# Editing an antibody Fv against a Paenibacillus BMC domain-containing protein

The target is a BMC domain-containing protein from Paenibacillus: MSSKQEALGMIETWGIPALIAAADAATKAADVRVMTYEMVDAGIVTLYLVGDVSSVQAAVDAGRSAAERVGKLLHTHVIARPDSQLRARLLGDSD

Starting Fv (heavy chain H: and light chain L:, each numbered sequentially): VH: QITLKESGPTLVKPTQTLTLTCTVSGFSLTNYEVHWIRQPPGKALEWLGVIYPGDYAAYNAAFMSRLTITKDNSKNQVVLTMNNMDPVDTATYYCARSNFFSPLFRYWGQGTLVTVSS VL: DIQMTQSPSSLSASVGDRVTITCKASQDIRRRLAWYQQKPGKAPKLLIYDASSRFTGVPDRFSGSGYGTDFTFTISSLQPEDIATYFCQQYFDTPRTFGQGTKLEIK

This is the structural model for those sequences.
């Protein structure tokens, strides 16, 4: 389980364009990767990022700023040690 | 099982418009982005563009003036349209699915060779 | 655009040899680099992502390393079925760009 220690970052926006801006800024600002994103009714979308805690925090901060410049940011959150069931649920299409 | 398959003409004359269809199975286009990538014979792969679940498309600047990517979620089809084809556009064209905003191309179609000649 | 330059362009080696291929990015891409195997007439197959992470089902003999601009792909003990072209891909910025490939042959 050498890679199990990843933190989870979340950025929620109204609409895809703001989310794309958030993902671009976040992945350029720190060493994180996009795990997935979800779209729910009413056009709300959530981006999920993974990496070490400090990288995820920096990435979420950058993504928040970019999303706010392009559109409407709704929510951000960082979970330092996400529950394994949460990670599995979000991955849907994992190994 | 996740599959992608490219279909369309294999021979196109210069100046004509190419239309290729990628038919997908095992996943929903409302949830996953699909990319188009081509490989000229003996040369490096070239990323052409992507279409996201919300119908937003993004393109490689080198091709965007003549490239359009659209989709029909209910038909599980992604369509590539490339205008003004030239012999240098001869290549194998692939559609591929990536993992969200990390375009690691895990699932590829088999590819279709398109030849552009008189 | 971020240019990806591979070395060597072709390589001939014997079964059991250690094979090393390098990829250089024209700017810092952190670890946003993947390695693919492409056999003749087939679509590429993802082997390594995030510079060093082996994709599911990929044999242990395949490995990757690097960060920033200089990346290395290694086959620790070459097998006959490893004849293919190998190439890197950056996914740090748009457009996604690929190395020109390294054609690997068995002596």
């Amino acid at each position: 389980m050498s890679s199990k220690q990843e933190a989870l970052g979340m950025i929620e926006t109204w609409g895809i364009p703001a989310l794309i801006a958030a993902a671009d800024a976040a992945t350029k600002a720190a060493d994180v990767r996009v795990m997935t994103y979800e779209m729910v009714d009413a056009g709300i979308v959530t981006l999920y990022l993974v990496g070490d805690v400090s990288s995820v925090q920096a990435a979420v901060d950058a993504g928040r700023s970019a999303a706010e410049r392009v559109g409407k940011l709704l929510h951000t959150h960082v979970i330092a040690r996400p529950d394994s069931q949460l990670r599995a649920r979000l991955l849907g299409d994992s190994d | 099982q996740i599959t992608l398959k490219e279909s369309g003409p294999t021979l196109v004359k210069p100046t004509q418009t190419l239309t290729l269809t990628c038919t997908v199975s095992g996943f929903s286009l409302t949830n996953y982005e699909v990319h188009w990538i081509r490989q000229p014979p003996g040369k490096a792969l070239e990323w052409l563009g992507v279409i996201y679940p919300g119908d937003y498309a993004a393109y490689n600047a080198a091709f965007m003036s003549r490239l359009t990517i659209t989709k029909d979620n209910s038909k599980n089809q992604v369509v590539l349209t490339m205008n003004n084809m030239d012999p240098v556009d001869t290549a194998t064209y692939y559609c591929a699915r990536s993992n969200f905003f990390s375009p690691l191309f895990r699932y590829w179609g088999q590819g279709t060779l398109v030849t552009v000649s008189s | 655009d971020i240019q990806m330059t591979q070395s060597p362009s072709s390589l001939s080696a014997s079964v059991g040899d250690r094979v090393t291929i390098t990829c250089k990015a024209s700017q810092d891409i952190r670890r946003r680099l993947a390695w693919y195997q492409q056999k003749p007439g087939k679509a590429p197959k993802l082997l390594i992502y995030d510079a060093s992470s082996r994709f599911t089902g990929v044999p242990d003999r395949f490995s990757g390393s690097g960060y920033g601009t200089d990346f290395t792909f290694t086959i620790s003990s070459l097998q006959p079925e490893d004849i293919a072209t190998y190439f890197c891909q950056q996914y740090f910025d748009t457009p996604r760009t690929f190395g020109q490939g390294t054609k690997l042959e068995i002596k």

Every structure and binding change described here comes from computational prediction rather than experimental observation.

## Trial 1: L:R31D

The edit L:R31D is predicted to leave binding essentially unchanged. L:Arg31 forms a salt bridge with target Asp31, whereas aspartate brings two negative charges together. L:Arg32 takes over the bridge and L:Arg30 gains a hydrogen bond to the target backbone, which may compensate. The starting design remains the running best.

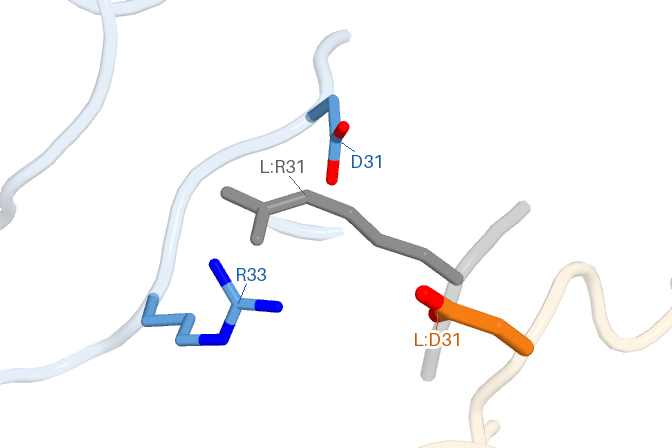
L:R31D beside target Asp31 and Arg33, with the old side chain gray, the new one orange and target residues blue. Here and below, any dashes link polar atoms that lie close in one sampled model; the text goes by what most predictions agree on, which may be fewer bonds.

## Trial 2: L:F92V and L:D93S

Together, L:F92V and L:D93S are predicted to impair binding severely. Both original residues rest against target Lys28, and L:Asp93 also pairs with its charge. The variant cannot be placed reliably on the target. Losing the hold on Lys28 is a plausible cause, but the edits cannot be judged separately, and both are dropped.

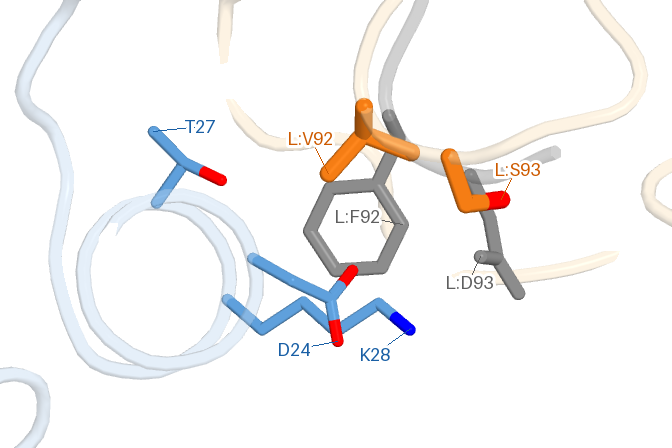
L:F92V and L:D93S, overlaid on the earlier pose, near target Asp24, Thr27 and Lys28.

## Trial 3: L:R31H

With L:R31H, predicted binding stays about level, and the edit is not kept. Histidine only grazes target Asp31, giving up arginine's salt bridge. This again suggests that the bridge from this position is dispensable.

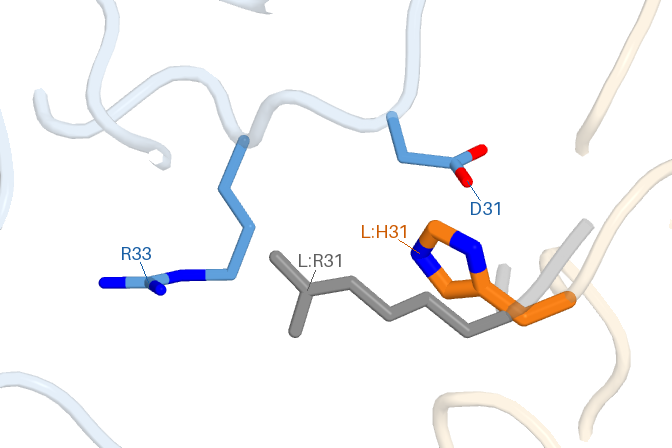
L:R31H beside target Asp31 and Arg33.

## Trial 4: H:A58I and H:F101Y

The combination of H:A58I and H:F101Y is predicted to improve binding and becomes the running best. In CDR-H3, H:Phe101 lies among target Leu19, Ile20, Ala23, Val34, Tyr37 and Leu47. Tyrosine retains the Ile20 and Ala23 contacts and hydrogen-bonds to target Asp24, which seems to suit a helix face that is part hydrophobic, part acidic. H:Ile58 brushes Ile20, where alanine has no stable contact. Either edit could supply the gain.

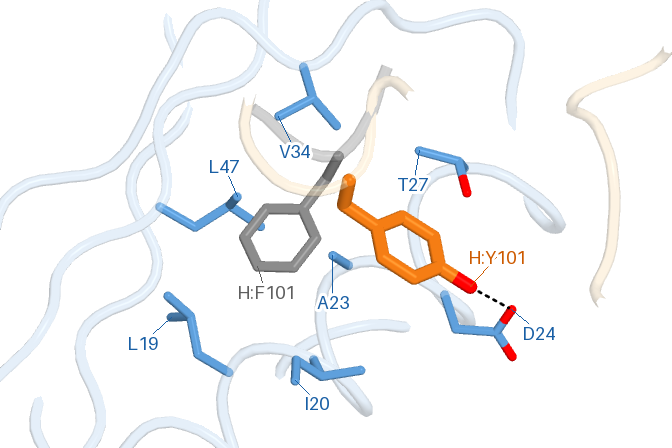
H:F101Y among target residues including Ile20, Ala23, Asp24 and Val34.

## Trial 5: H:P53Y

No clear change in binding is predicted for H:P53Y. This CDR-H2 proline skims target Ile16, Tyr37 and Met39, while tyrosine fits against all of them and target Val45. The contacts do not explain why fuller packing brings no benefit. Proline stays.

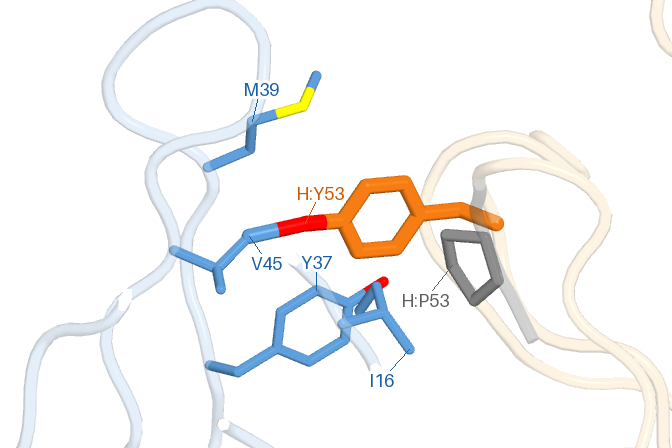
H:P53Y with target Ile16, Tyr37, Met39 and Val45.

## Trial 6: L:D93K

The charge reversal L:D93K is predicted to impair binding greatly and is discarded. The CDR-L3 aspartate sits near target Asp24 but forms a salt bridge with target Lys28. Lysine yields no dependable bound structure, suggesting that pairing with Lys28 matters more than relieving repulsion from Asp24.

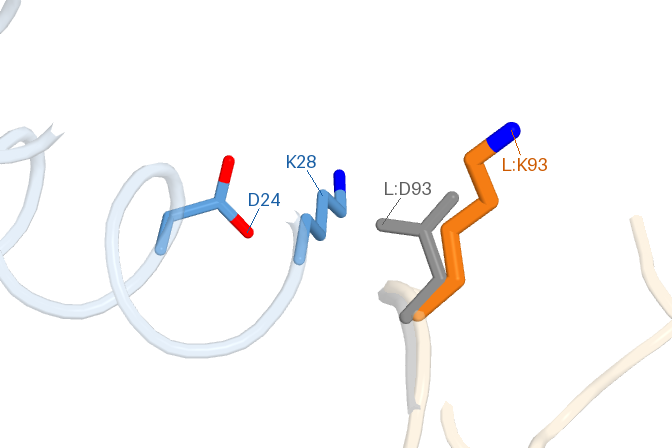
L:D93K, overlaid on the earlier pose, with target Asp24 and Lys28.

## Trial 7: H:R106I and L:F92S

Pairing H:R106I with L:F92S is predicted to impair binding, so neither is retained. Isoleucine loses the arginine's faint contacts with target Asp93 and Asp95. Serine scarcely reaches target Lys28, against which the phenylalanine ring rests. Reduced packing, weaker charge attraction or both could be responsible.

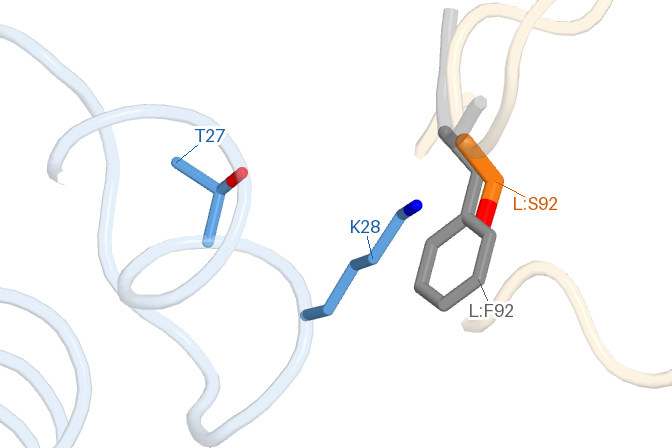
L:F92S near target Thr27 and Lys28.

## Trial 8: L:Y49I

The framework edit L:Y49I has little effect on predicted binding. Tyrosine lies against target Asp95, whereas isoleucine makes no lasting contact, so this interaction appears to contribute little. The running best stands.

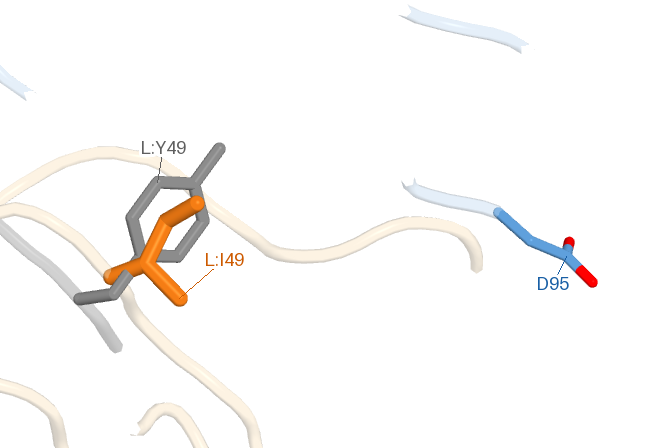
L:Y49I with target Asp95.

## Trial 9: L:D93P

L:D93P is predicted to impair binding sharply and is set aside. Proline cannot reproduce aspartate's salt bridge to target Lys28, and no reliable complex emerges. It may also distort the loop, but loss of the negative charge is common to the serine, lysine and proline variants.

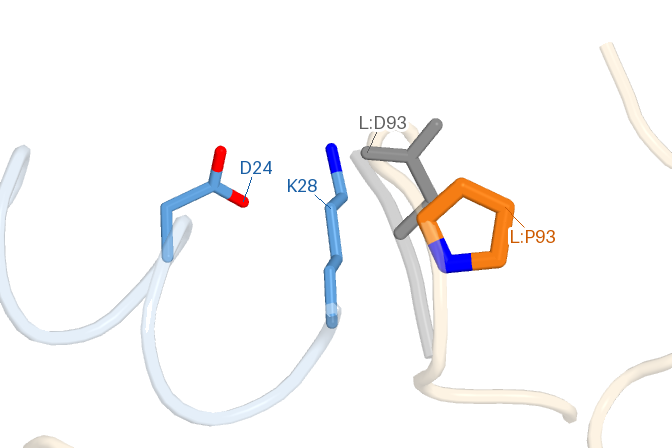
L:D93P, overlaid on the earlier pose, beside target Asp24 and Lys28.

## Trial 10: H:S102V

In CDR-H3, H:S102V is predicted to improve binding, and it joins the running best. Serine has no consistent target contact, while valine settles against Val34 on a target strand. The added hydrophobic contact probably accounts for the gain.

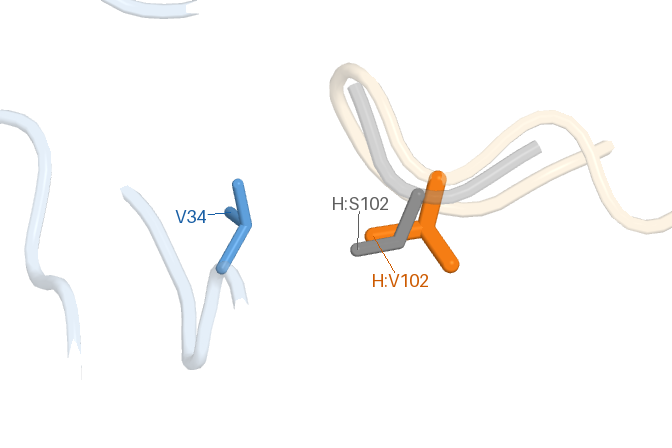
H:S102V beside target Val34.

## Trial 11: L:R31F

For L:R31F, the prediction is improved binding, and the edit is carried forward. Phenylalanine replaces the salt bridge to target Asp31 with packing against both Asp31 and target Arg33. A large nonpolar ring may cover these side chains better than arginine, aspartate or histidine does.

Heavy-chain changes may also contribute. H:Glu33 replaces the backbone of H:Asn31 as hydrogen-bond partner to target Tyr37, and H:Phe100 exchanges contacts with target Leu19 and Ile20 for Thr36.

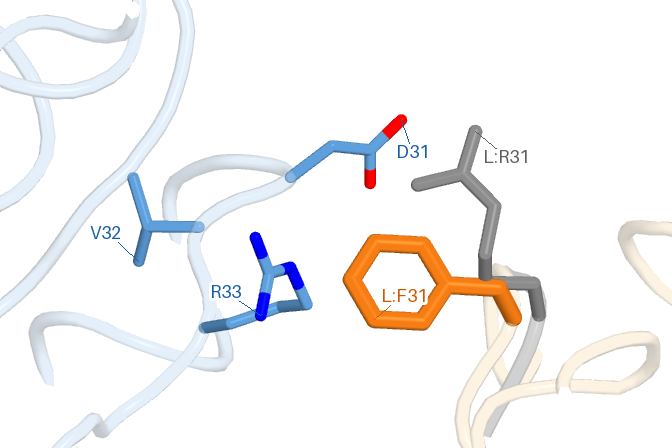
L:R31F with target Asp31, Val32 and Arg33.

## Trial 12: L:R32L

Introducing L:R32L is predicted to impair binding severely, so arginine stays. This CDR-L1 residue hydrogen-bonds to the backbone of target Thr27, Ala30 and Val32. Leucine's side chain cannot donate hydrogen bonds, which likely explains why the variant has no well-defined position on the target.

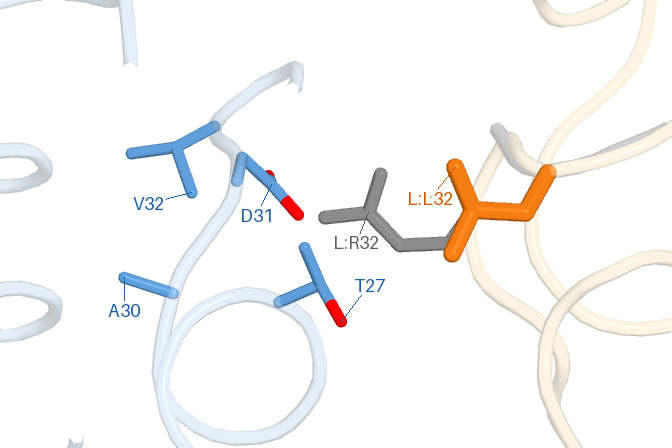
L:R32L near target Thr27, Ala30, Asp31 and Val32.

## Trial 13: L:F92Y

Predicted binding holds steady with L:F92Y, which is not adopted. Tyrosine lies against target Lys28 as phenylalanine does. The shared ring appears sufficient, with the hydroxyl adding little.

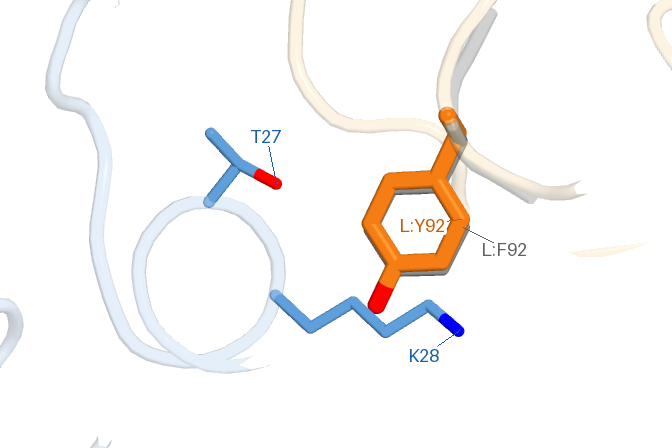
L:F92Y beside target Thr27 and Lys28.

## Trial 14: H:Y101F and L:F31R

The double reversion H:Y101F and L:F31R is predicted to impair binding greatly and is rejected. H:Phe101 returns to the hydrophobic patch around target Leu19 and Leu47, without the hydrogen bond to target Asp24. L:Arg31 only grazes target Asp31 and lacks the ring's contact with target Arg33. The result supports H:Tyr101 and L:Phe31 jointly, without revealing each one's share.

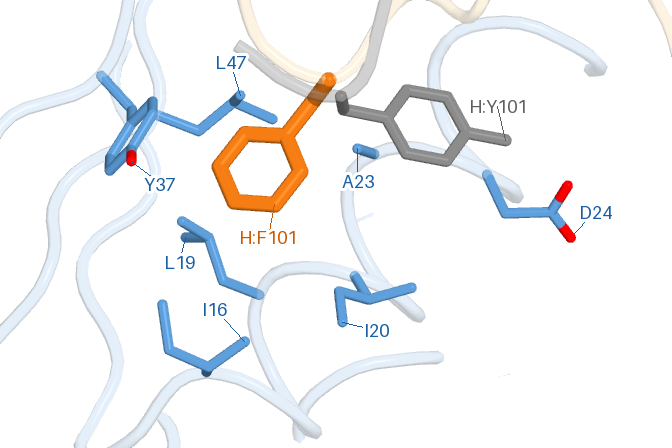
H:Y101F among target residues including Leu19, Ile20, Asp24, Tyr37 and Leu47.

## Trial 15: H:N99E

H:N99E is predicted to impair binding heavily and is dropped. Neither residue makes a stable target contact, so direct interactions offer no explanation. The binder shifts, however: H:Glu33 loses its hydrogen bond to target Tyr37, and H:Tyr52 and H:Tyr56 lose their packing against target Ile16. An indirect effect on the shape of CDR-H3 is possible.

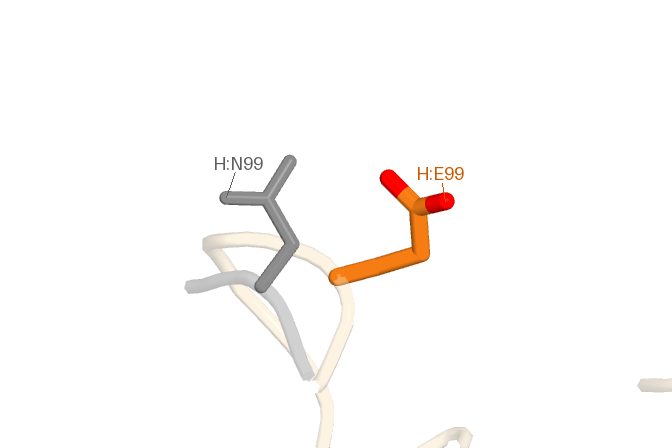
H:N99E, with the old binder overlaid on the new pose and no target residue near enough to draw.

## Trial 16: L:R30N and L:F31K

Applied together, L:R30N and L:F31K are predicted to impair binding sharply, leaving the running best in place. L:Arg30 hydrogen-bonds to the backbone of target Lys28 and Ala29 and forms a salt bridge with target Asp31, whereas asparagine merely brushes Lys28. L:Lys31 makes its own bridge to Asp31 but gives up the ring's packing. That charge pair apparently cannot offset the losses, though neither edit is isolated.

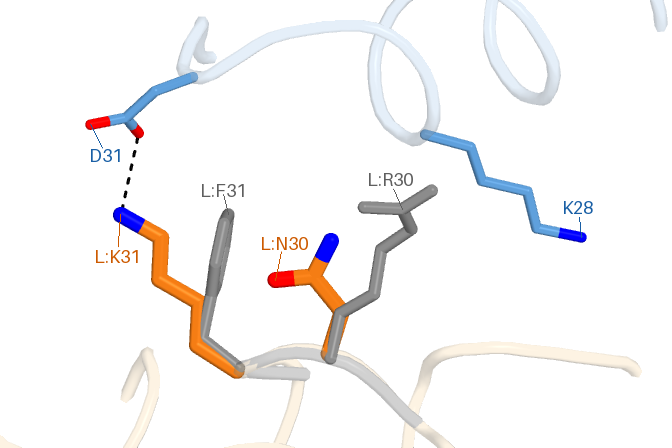
L:R30N and L:F31K near target Lys28 and Asp31, with the old binder overlaid on the new pose.

## Final design

The best design overall carries H:A58I, H:F101Y, H:S102V and L:R31F. It is predicted to bind far better than the start, with moderate confidence in the modelled interface.

Final sequence: VH: QITLKESGPTLVKPTQTLTLTCTVSGFSLTNYEVHWIRQPPGKALEWLGVIYPGDYAIYNAAFMSRLTITKDNSKNQVVLTMNNMDPVDTATYYCARSNFYVPLFRYWGQGTLVTVSS VL: DIQMTQSPSSLSASVGDRVTITCKASQDIRFRLAWYQQKPGKAPKLLIYDASSRFTGVPDRFSGSGYGTDFTFTISSLQPEDIATYFCQQYFDTPRTFGQGTKLEIK

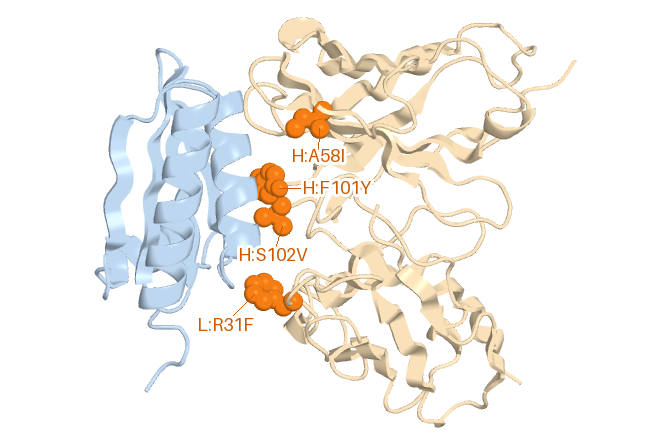
The final complex, with the target pale blue, the binder pale orange and side chains that differ from the start as orange spheres.

## What the target wants from a binder

Around the target's helix end and loop, from Thr27 to Val32, the predictions favor long hydrogen-bond donors that reach the backbone: L:Arg32 and, less certainly, L:Arg30. They also favor a nonpolar ring, L:Phe31, against target Asp31 and Arg33. Target Lys28 is best served by the acidic L:Asp93 and an aromatic neighbor, phenylalanine or tyrosine, at L:92.

In the heavy chain, the predictions favor the small hydrophobic H:Val102 against target Val34. They probably also favor H:Tyr101, which combines helix packing with a hydrogen bond to target Asp24, although it is never tested alone. H:Tyr52, H:Tyr56 and H:Phe100 provide further aromatic packing around target Ile16, Ile20 and Tyr37.

The predictions argue against removing the charge of L:Asp93, making L:Arg32 nonpolar or placing glutamate at H:99, and paired edits caution against a small residue at L:92. An extra contact or salt bridge does not by itself ensure better predicted binding.